Design review of a nanobody against UPF0235 protein COY07_02810

A surface that mixes oily and charged side chains asks two things of a binder: it must cover the nonpolar patches, and it must avoid stripping water from charges without offering them a partner. The site considered here, on the bacterial UPF0235 protein COY07_02810, is such a surface, built mostly from beta strands. Every structure and binding effect described here is computed, and none is measured.

The target sequence is MNTKIVQLIEDLKAKSPLYIRVKVLPKSPKNEVVEVMEDGTYKIRIAAPAEGGKANAELIKFLKKALGANKITILSGKADRLKLIKVT

The starting nanobody is QVQLVQSGGGLVQAGGSLRLSCAASVRLSSLVYMGWYRQAPGKQRELVADITRDGRTDYADSGKGRFTISRDNAKNTVYLQMNRLKPEDTAVYYCHAIRLGYGIHQAWGQGTQVTVSS

Predicted complex (target, then binder):
């Protein structure tokens, strides 16, 4: 398990909601957290195409499962590679 | 950085109304998210209502139908209208905002006590 994902899980348990910024890399062979960028942005590969909201839906599914969250909401950047995510 | 100054709390009888205000030190259009949270003694802080820059709102079940979040961009102020208040709404209410730039920048207001007497 990615150590950054483990930390996010612990942060979510300690306080909710949790806010993270993600940069989505669509059209990938699998869903995975690649790195945490210098500004704290999580770079995430998503196994779905960018168009038609497919990458967004897959991102939400991935994060909900990976973090054990009740709900994942894209607050900003629905049509953008850079997104603000609320995790509850 | 972003400063949030709250006003409008106080003591009110059950069934009454209050409007909380949260004035931002920046234009609201520069904030991607604003929200109202509350914390009662011995309880965890919980979301009450929020609004995104594009105007989407969400409400916790505890206040749905009674509370309304709104904003006045000209005054750089976000409001929480609270109607039909119950003693269970007694808490310190906090305004929250997020600006994106280099990282995620969060700001919190100083807190406003709301006390609802039966």

Residues are numbered sequentially along each chain, with no antibody numbering scheme. Each step mutates the parent, meaning the best design so far, and all mutations are in the nanobody. The first parent is the starting design, which has no reliably predicted position on the target.

Step 1 makes I104M in CDR3, and predicted binding holds about level. Methionine is a longer, more flexible hydrophobic residue than isoleucine, but neither version settles on the target, so there are no dependable contacts to compare. The parent stays.

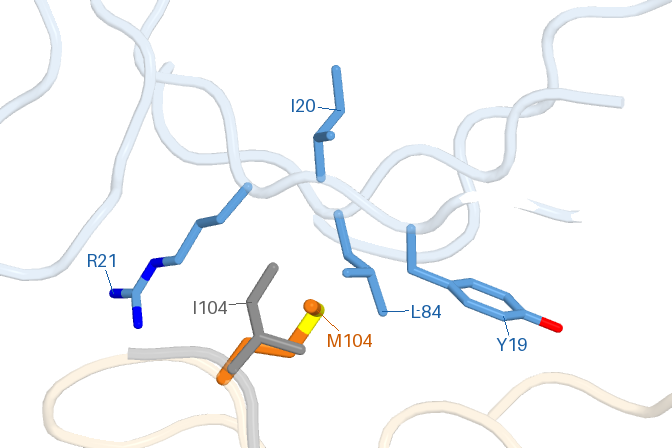
I104M near target Tyr19, Ile20, Arg21 and Leu84, with the old side chain gray, the new one orange and target residues blue. The close-ups each come from a single predicted structure, whose polar contacts are dashed; the text goes by what most predictions agree on, which may be fewer bonds.

Step 2 combines G103W and I104Q, and the mutant should bind less avidly than the parent. CDR3 gains a bulky ring and trades a hydrophobic side chain for an amide. The binding mode remains uncertain, so contacts cannot explain the decline. Neither mutation is kept.

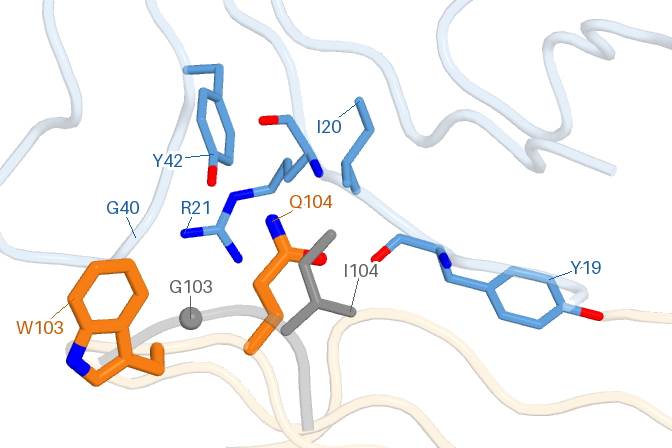
G103W and I104Q near target Tyr19, Ile20 and Arg21, with the old binder overlaid on the new pose.

In step 3, modeling suggests that I104V loosens binding. Valine keeps the branched shape of isoleucine with one carbon fewer. Since methionine is tolerated, this position may need hydrophobic reach, although no trustworthy complex supports that inference. Ile104 stays.

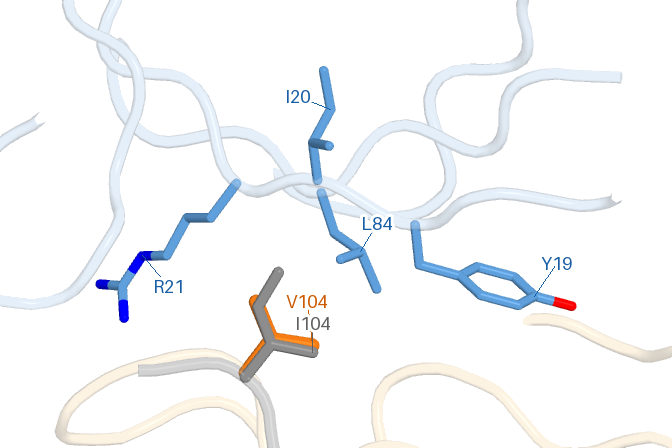
I104V near target Tyr19, Ile20, Arg21 and Leu84.

Step 4 assesses H96F with G101Y, both in CDR3, and the binder is predicted to far outperform the parent. A well-defined complex now appears, with Phe96 resting against the target's Tyr19, while Tyr101 finds no lasting partner. A nonpolar phenyl ring plausibly suits the tyrosine better than polar histidine does, but this step alone cannot divide the credit. The double mutant becomes the parent.

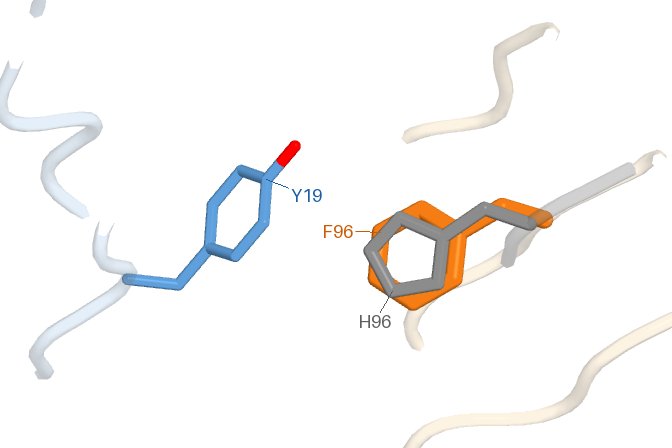
H96F beside target Tyr19.

Step 5 evaluates F96L with G103R, and the prediction is strongly unfavorable. In the parent, Phe96 meets the target's Tyr19, and Gly103 grazes its Arg21 and Asp39. The mutant has no dependable placement. Losing the ring could be responsible, as could putting a long cation near the target's arginine. Both mutations are dropped.

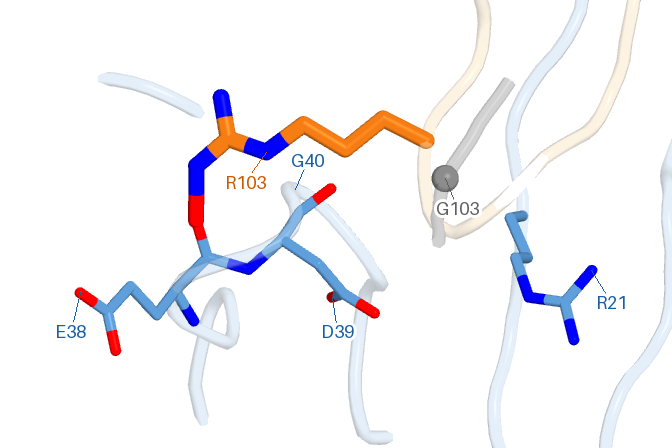
G103R near target Arg21, Glu38, Asp39 and Gly40.

Versus the parent, the Q106H variant of step 6 is probably a much weaker binder. Gln106 in CDR3 only brushes the target's Tyr19, yet with histidine there the complex becomes uncertain. So light a contact does not explain so large an effect. Gln106 stays.

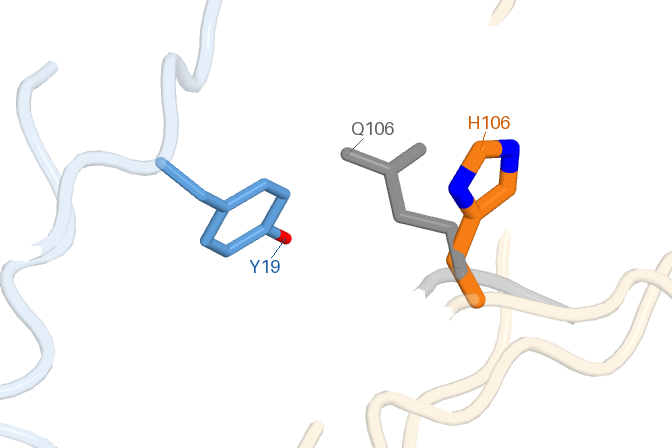
Q106H near target Tyr19, with the variant overlaid on the earlier design's pose.

Step 7 pairs L100D with G103F, and predicted binding worsens sharply. Asp100 gives up leucine's contact with the target's Leu84 for a salt bridge to its Arg21, and Phe103 lies against its Asp39. The nanobody's Tyr102 gains a backbone hydrogen bond to that arginine, and its Val32 shifts from target Ser76 to Leu84. However, its Leu47 leaves target Pro17, and its Asp58 loses a salt bridge to target Lys86. The local gains appear to cost more elsewhere, and the parent stays.

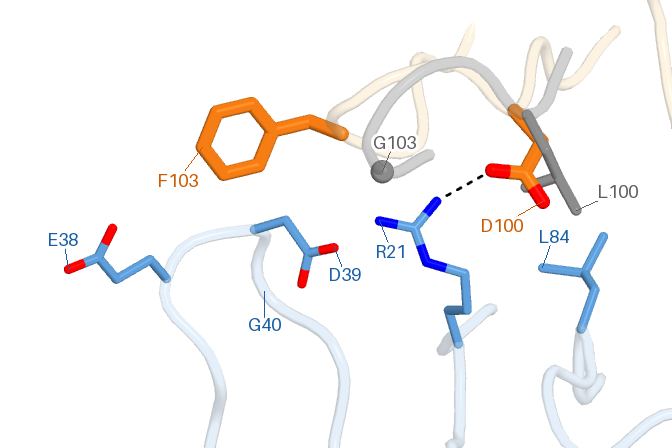
L100D and G103F near target Arg21, Asp39 and Leu84.

Step 8 makes Y33E and F96V, and the mutant should bind far less avidly than the parent. Tyr33 in CDR1 hydrogen-bonds to the target's Tyr19 and lies against both that ring and its Leu75. Glutamate brings a charge to this largely nonpolar patch, while Val96 removes the other ring touching the same tyrosine. Either could explain why no clear complex remains, and neither is kept.

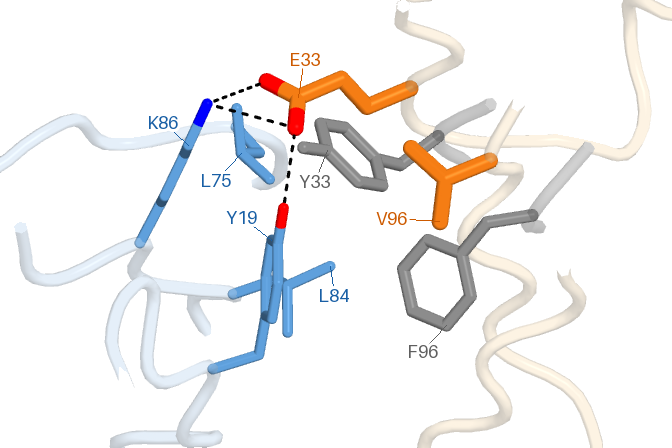
Y33E and F96V near target Tyr19, Leu75, Leu84 and Lys86.

In step 9, modeling suggests that R53T with F96I greatly loosens binding. Arg53 in CDR2 has only a glancing contact with the target's Ser76, whereas Phe96 sits against its Tyr19. The mutant cannot be placed reliably. Branched isoleucine may be a poor substitute for a flat ring, though Thr53 could also contribute. The parent stays.

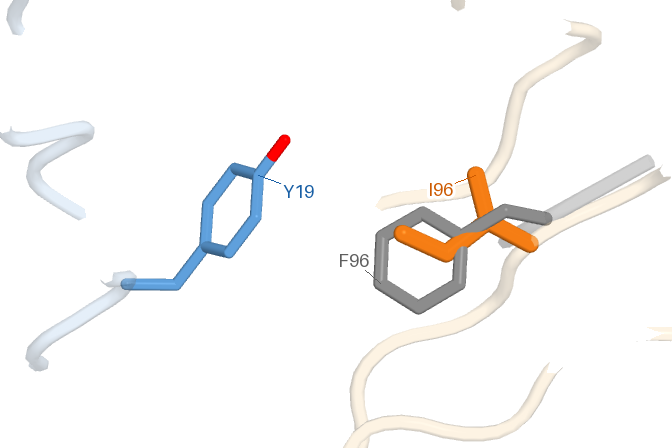
F96I beside target Tyr19.

Step 10 assesses R56K in CDR2, and the binder is expected to fall far short of the parent. Arg56 hydrogen-bonds to the backbone of the target's Ile74 and Leu75, despite the like charge of its nearby Lys78. Lysine keeps the charge, but the defined complex is lost. Arginine's broad guanidinium group probably spans the backbone in a way that a single amine cannot. Arg56 stays.

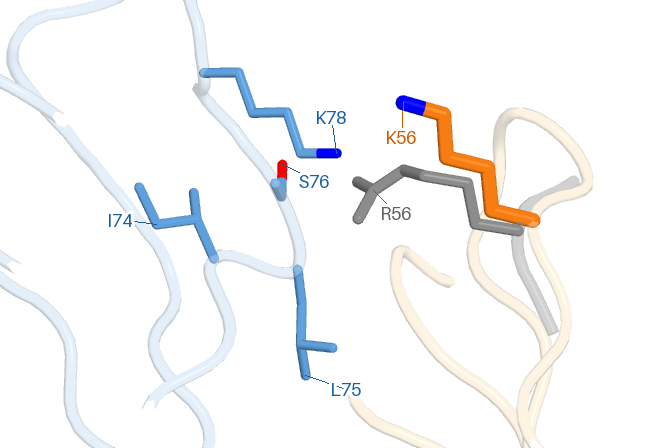
R56K near target Ile74, Leu75, Ser76 and Lys78.

Step 11 evaluates Y33L with R56T, and the computed verdict is strongly unfavorable. Leucine lacks the hydroxyl that Tyr33 offers the target's Tyr19, and threonine is probably too short to reach the backbone that Arg56 holds. No credible binding mode remains, and the blame cannot be divided. Both mutations are discarded.

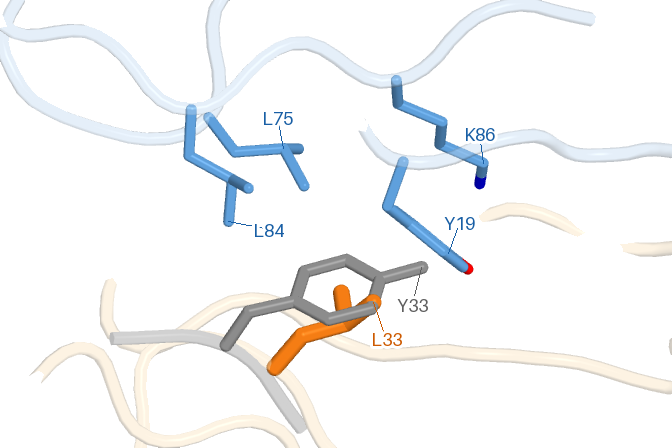
Y33L near target Tyr19, Leu75, Leu84 and Lys86.

Versus the parent, the R56S variant of step 12 is probably far weaker. Serine removes the like charge beside the target's Lys78, but the complex again becomes uncertain. Taken with lysine and threonine, this suggests that arginine's backbone hydrogen bonds are worth more than any repulsion costs. The parent stays.

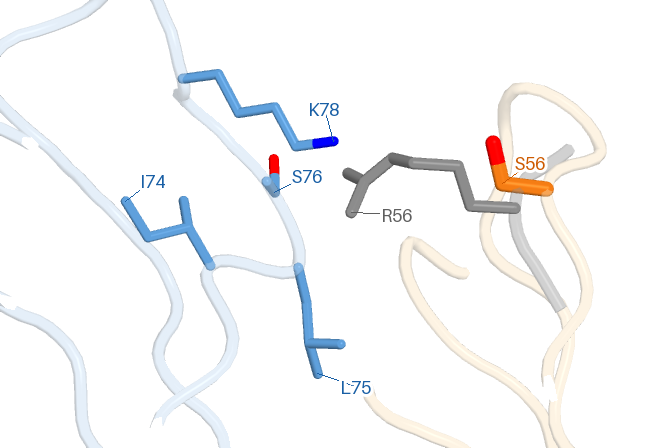
R56S near target Ile74, Leu75, Ser76 and Lys78.

Step 13 makes the reversion Y101G, and predicted binding improves. Tyr101 has no steady partner, whereas the backbone of Gly101 hydrogen-bonds to the target's Arg21. Glycine's flexibility probably lets the loop turn toward that side chain. This becomes the parent, and since it differs from the start only by H96F, the gain in step 4 can be credited to Phe96.

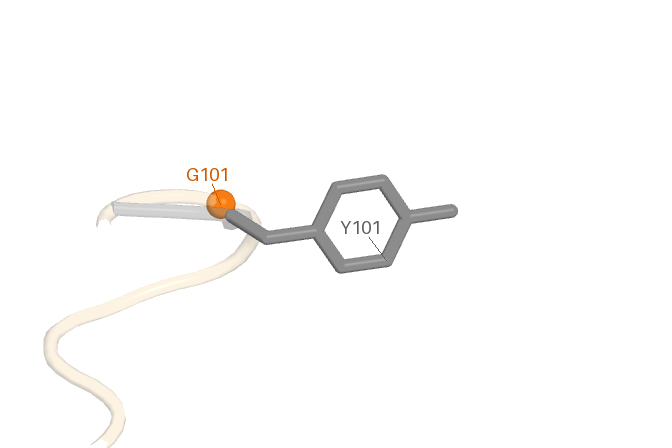
Y101G, with no target residue close enough to be drawn.

Step 14 combines F96W and Y102V, and the mutant should bind much less avidly than the parent. Phe96 touches the target's Tyr19 and Tyr102 leans on its Asp39, but the mutant has no settled position. Tryptophan may be too large, valine too small, or both. Neither is kept.

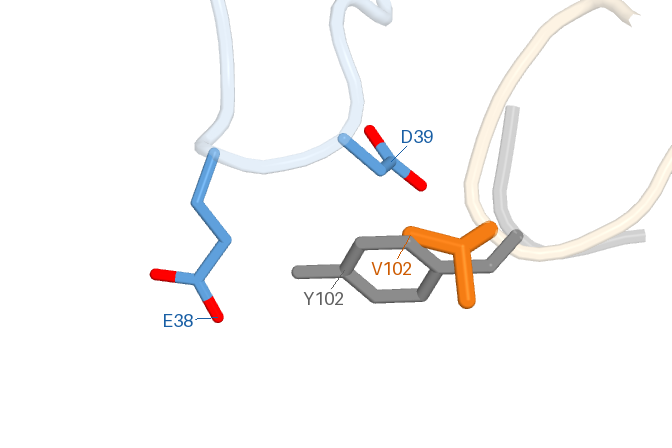
Y102V near target Glu38 and Asp39.

In step 15, modeling suggests that L31I with Y102F tightens binding. Position 31 in CDR1 makes no steady target contact with either side chain, and Phe102 leans on the target's Asp39 as tyrosine does. The hydroxyl thus seems dispensable, but the contacts neither explain the gain nor show which mutation supplies it. Both pass into the new parent.

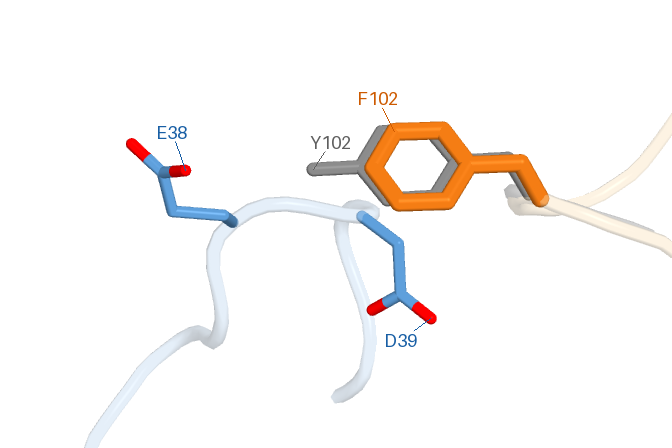
Y102F near target Glu38 and Asp39.

Step 16 assesses T52I with F102L, and the binder is predicted to underperform the parent by a wide margin. Thr52 in CDR2 touches the target's Leu75, and Phe102 its Asp39, but the mutant lacks a reliable placement. Isoleucine may crowd the first contact, or the second may need a ring, which would also fit step 14. The parent stays.

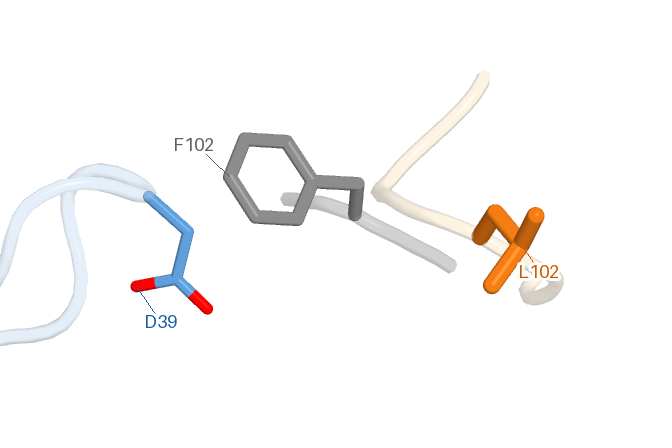
F102L near target Asp39, with the variant overlaid on the earlier design's pose.

Step 17 evaluates G103L, and the prediction is strongly unfavorable. Gly103 skims the target's Arg21 and Asp39, and leucine there leaves the complex unresolved. Variants with tryptophan, arginine or phenylalanine here also score below their parents, though each carries a second mutation. The loop probably needs glycine's small size or backbone freedom, and Gly103 stays.

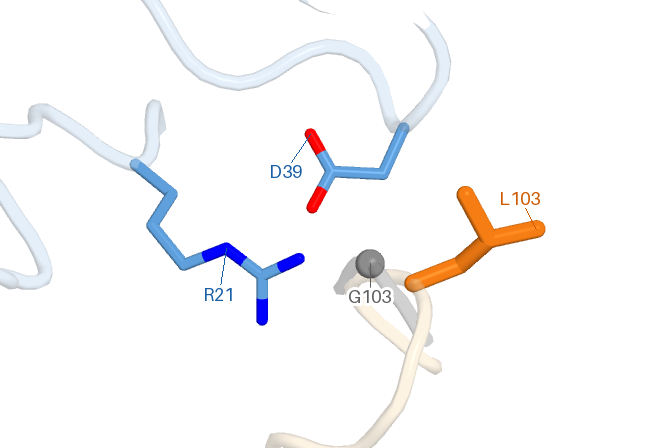
G103L near target Arg21 and Asp39.

Versus the parent, the F96H variant of step 18 is probably the weaker binder. Restored histidine still lies against the target's Tyr19 in a defined complex. The difference likely reflects the quality of that contact, since imidazole offers less nonpolar surface and is costlier to take out of water. Phe96 stays.

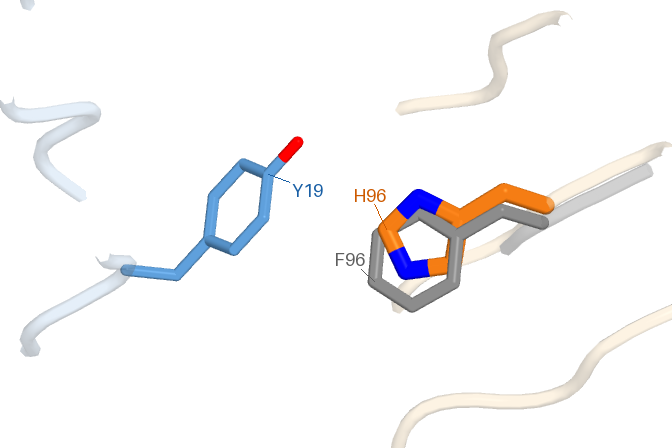
F96H beside target Tyr19.

Step 19 pairs R53G with L100Y, and predicted binding worsens markedly. Gly53 loses arginine's light touch on the target's Ser76. Tyr100 keeps leucine's contacts with target Arg21 and Leu84 and adds a hydrogen bond to the Leu84 backbone, while the nanobody's Ile104 gains contact with target Tyr19. Yet Leu47 leaves target Pro17, and hydrogen bonds are lost from Arg56 to target Ile74 and from Gly101 to target Arg21. One or both mutations seem to shift the binder, and neither is kept.

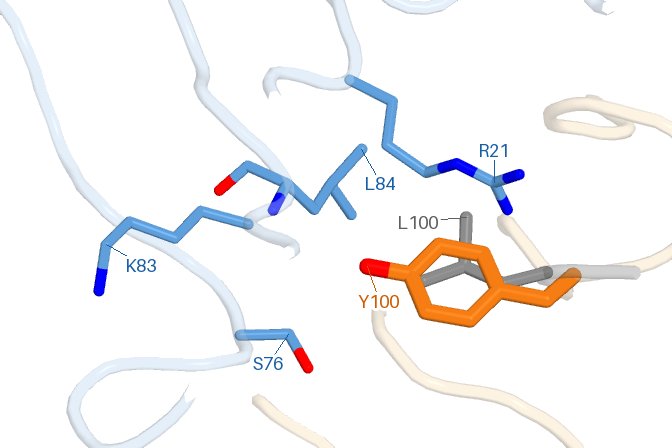
L100Y near target Arg21, Ser76, Lys83 and Leu84.

The best design overall comes from step 15 and carries L31I, H96F and Y102F. It is predicted to bind far better than the start, through a confidently modeled interface.

Its sequence is QVQLVQSGGGLVQAGGSLRLSCAASVRLSSIVYMGWYRQAPGKQRELVADITRDGRTDYADSGKGRFTISRDNAKNTVYLQMNRLKPEDTAVYYCFAIRLGFGIHQAWGQGTQVTVSS

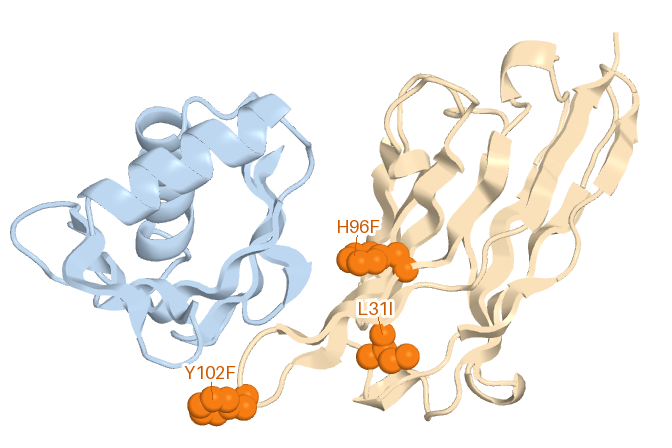
The whole final complex, with the target pale blue, the binder pale orange and side chains that differ from the start as orange spheres.

The predictions favor a binder that surrounds the target's Tyr19 with rings. Phenylalanine at nanobody position 96 has the clearest support, with Tyr33 and framework Tyr37 hydrogen-bonding to the same tyrosine. Aliphatic side chains extend the patch: Ile98, Leu100 and Ile104 cover the target's Leu84, and Leu47 meets its Pro17. Thr52 touches target Leu75, and an aromatic ring at position 102 rests on target Asp39.

On the polar side, the predictions favor arginine at nanobody position 56 for the backbone of target Ile74 and Leu75, and glycine at 101 for a backbone hydrogen bond to target Arg21. Asp50 and Asp58 pair with target Lys86, Asp58 also with Lys71, and Gln44 reaches the backbone of target Ala14, although these nanobody residues go unmutated here.

The predictions argue against replacing the nanobody's Arg56 even with lysine, adding bulk at Gly101 or Gly103, shortening Ile104, or putting histidine at 106. Removing the rings at 33, 96 or 102 also looks costly, though that evidence comes from paired mutations. They likewise discourage accepting a new salt bridge or hydrogen bond when established contacts elsewhere are the price.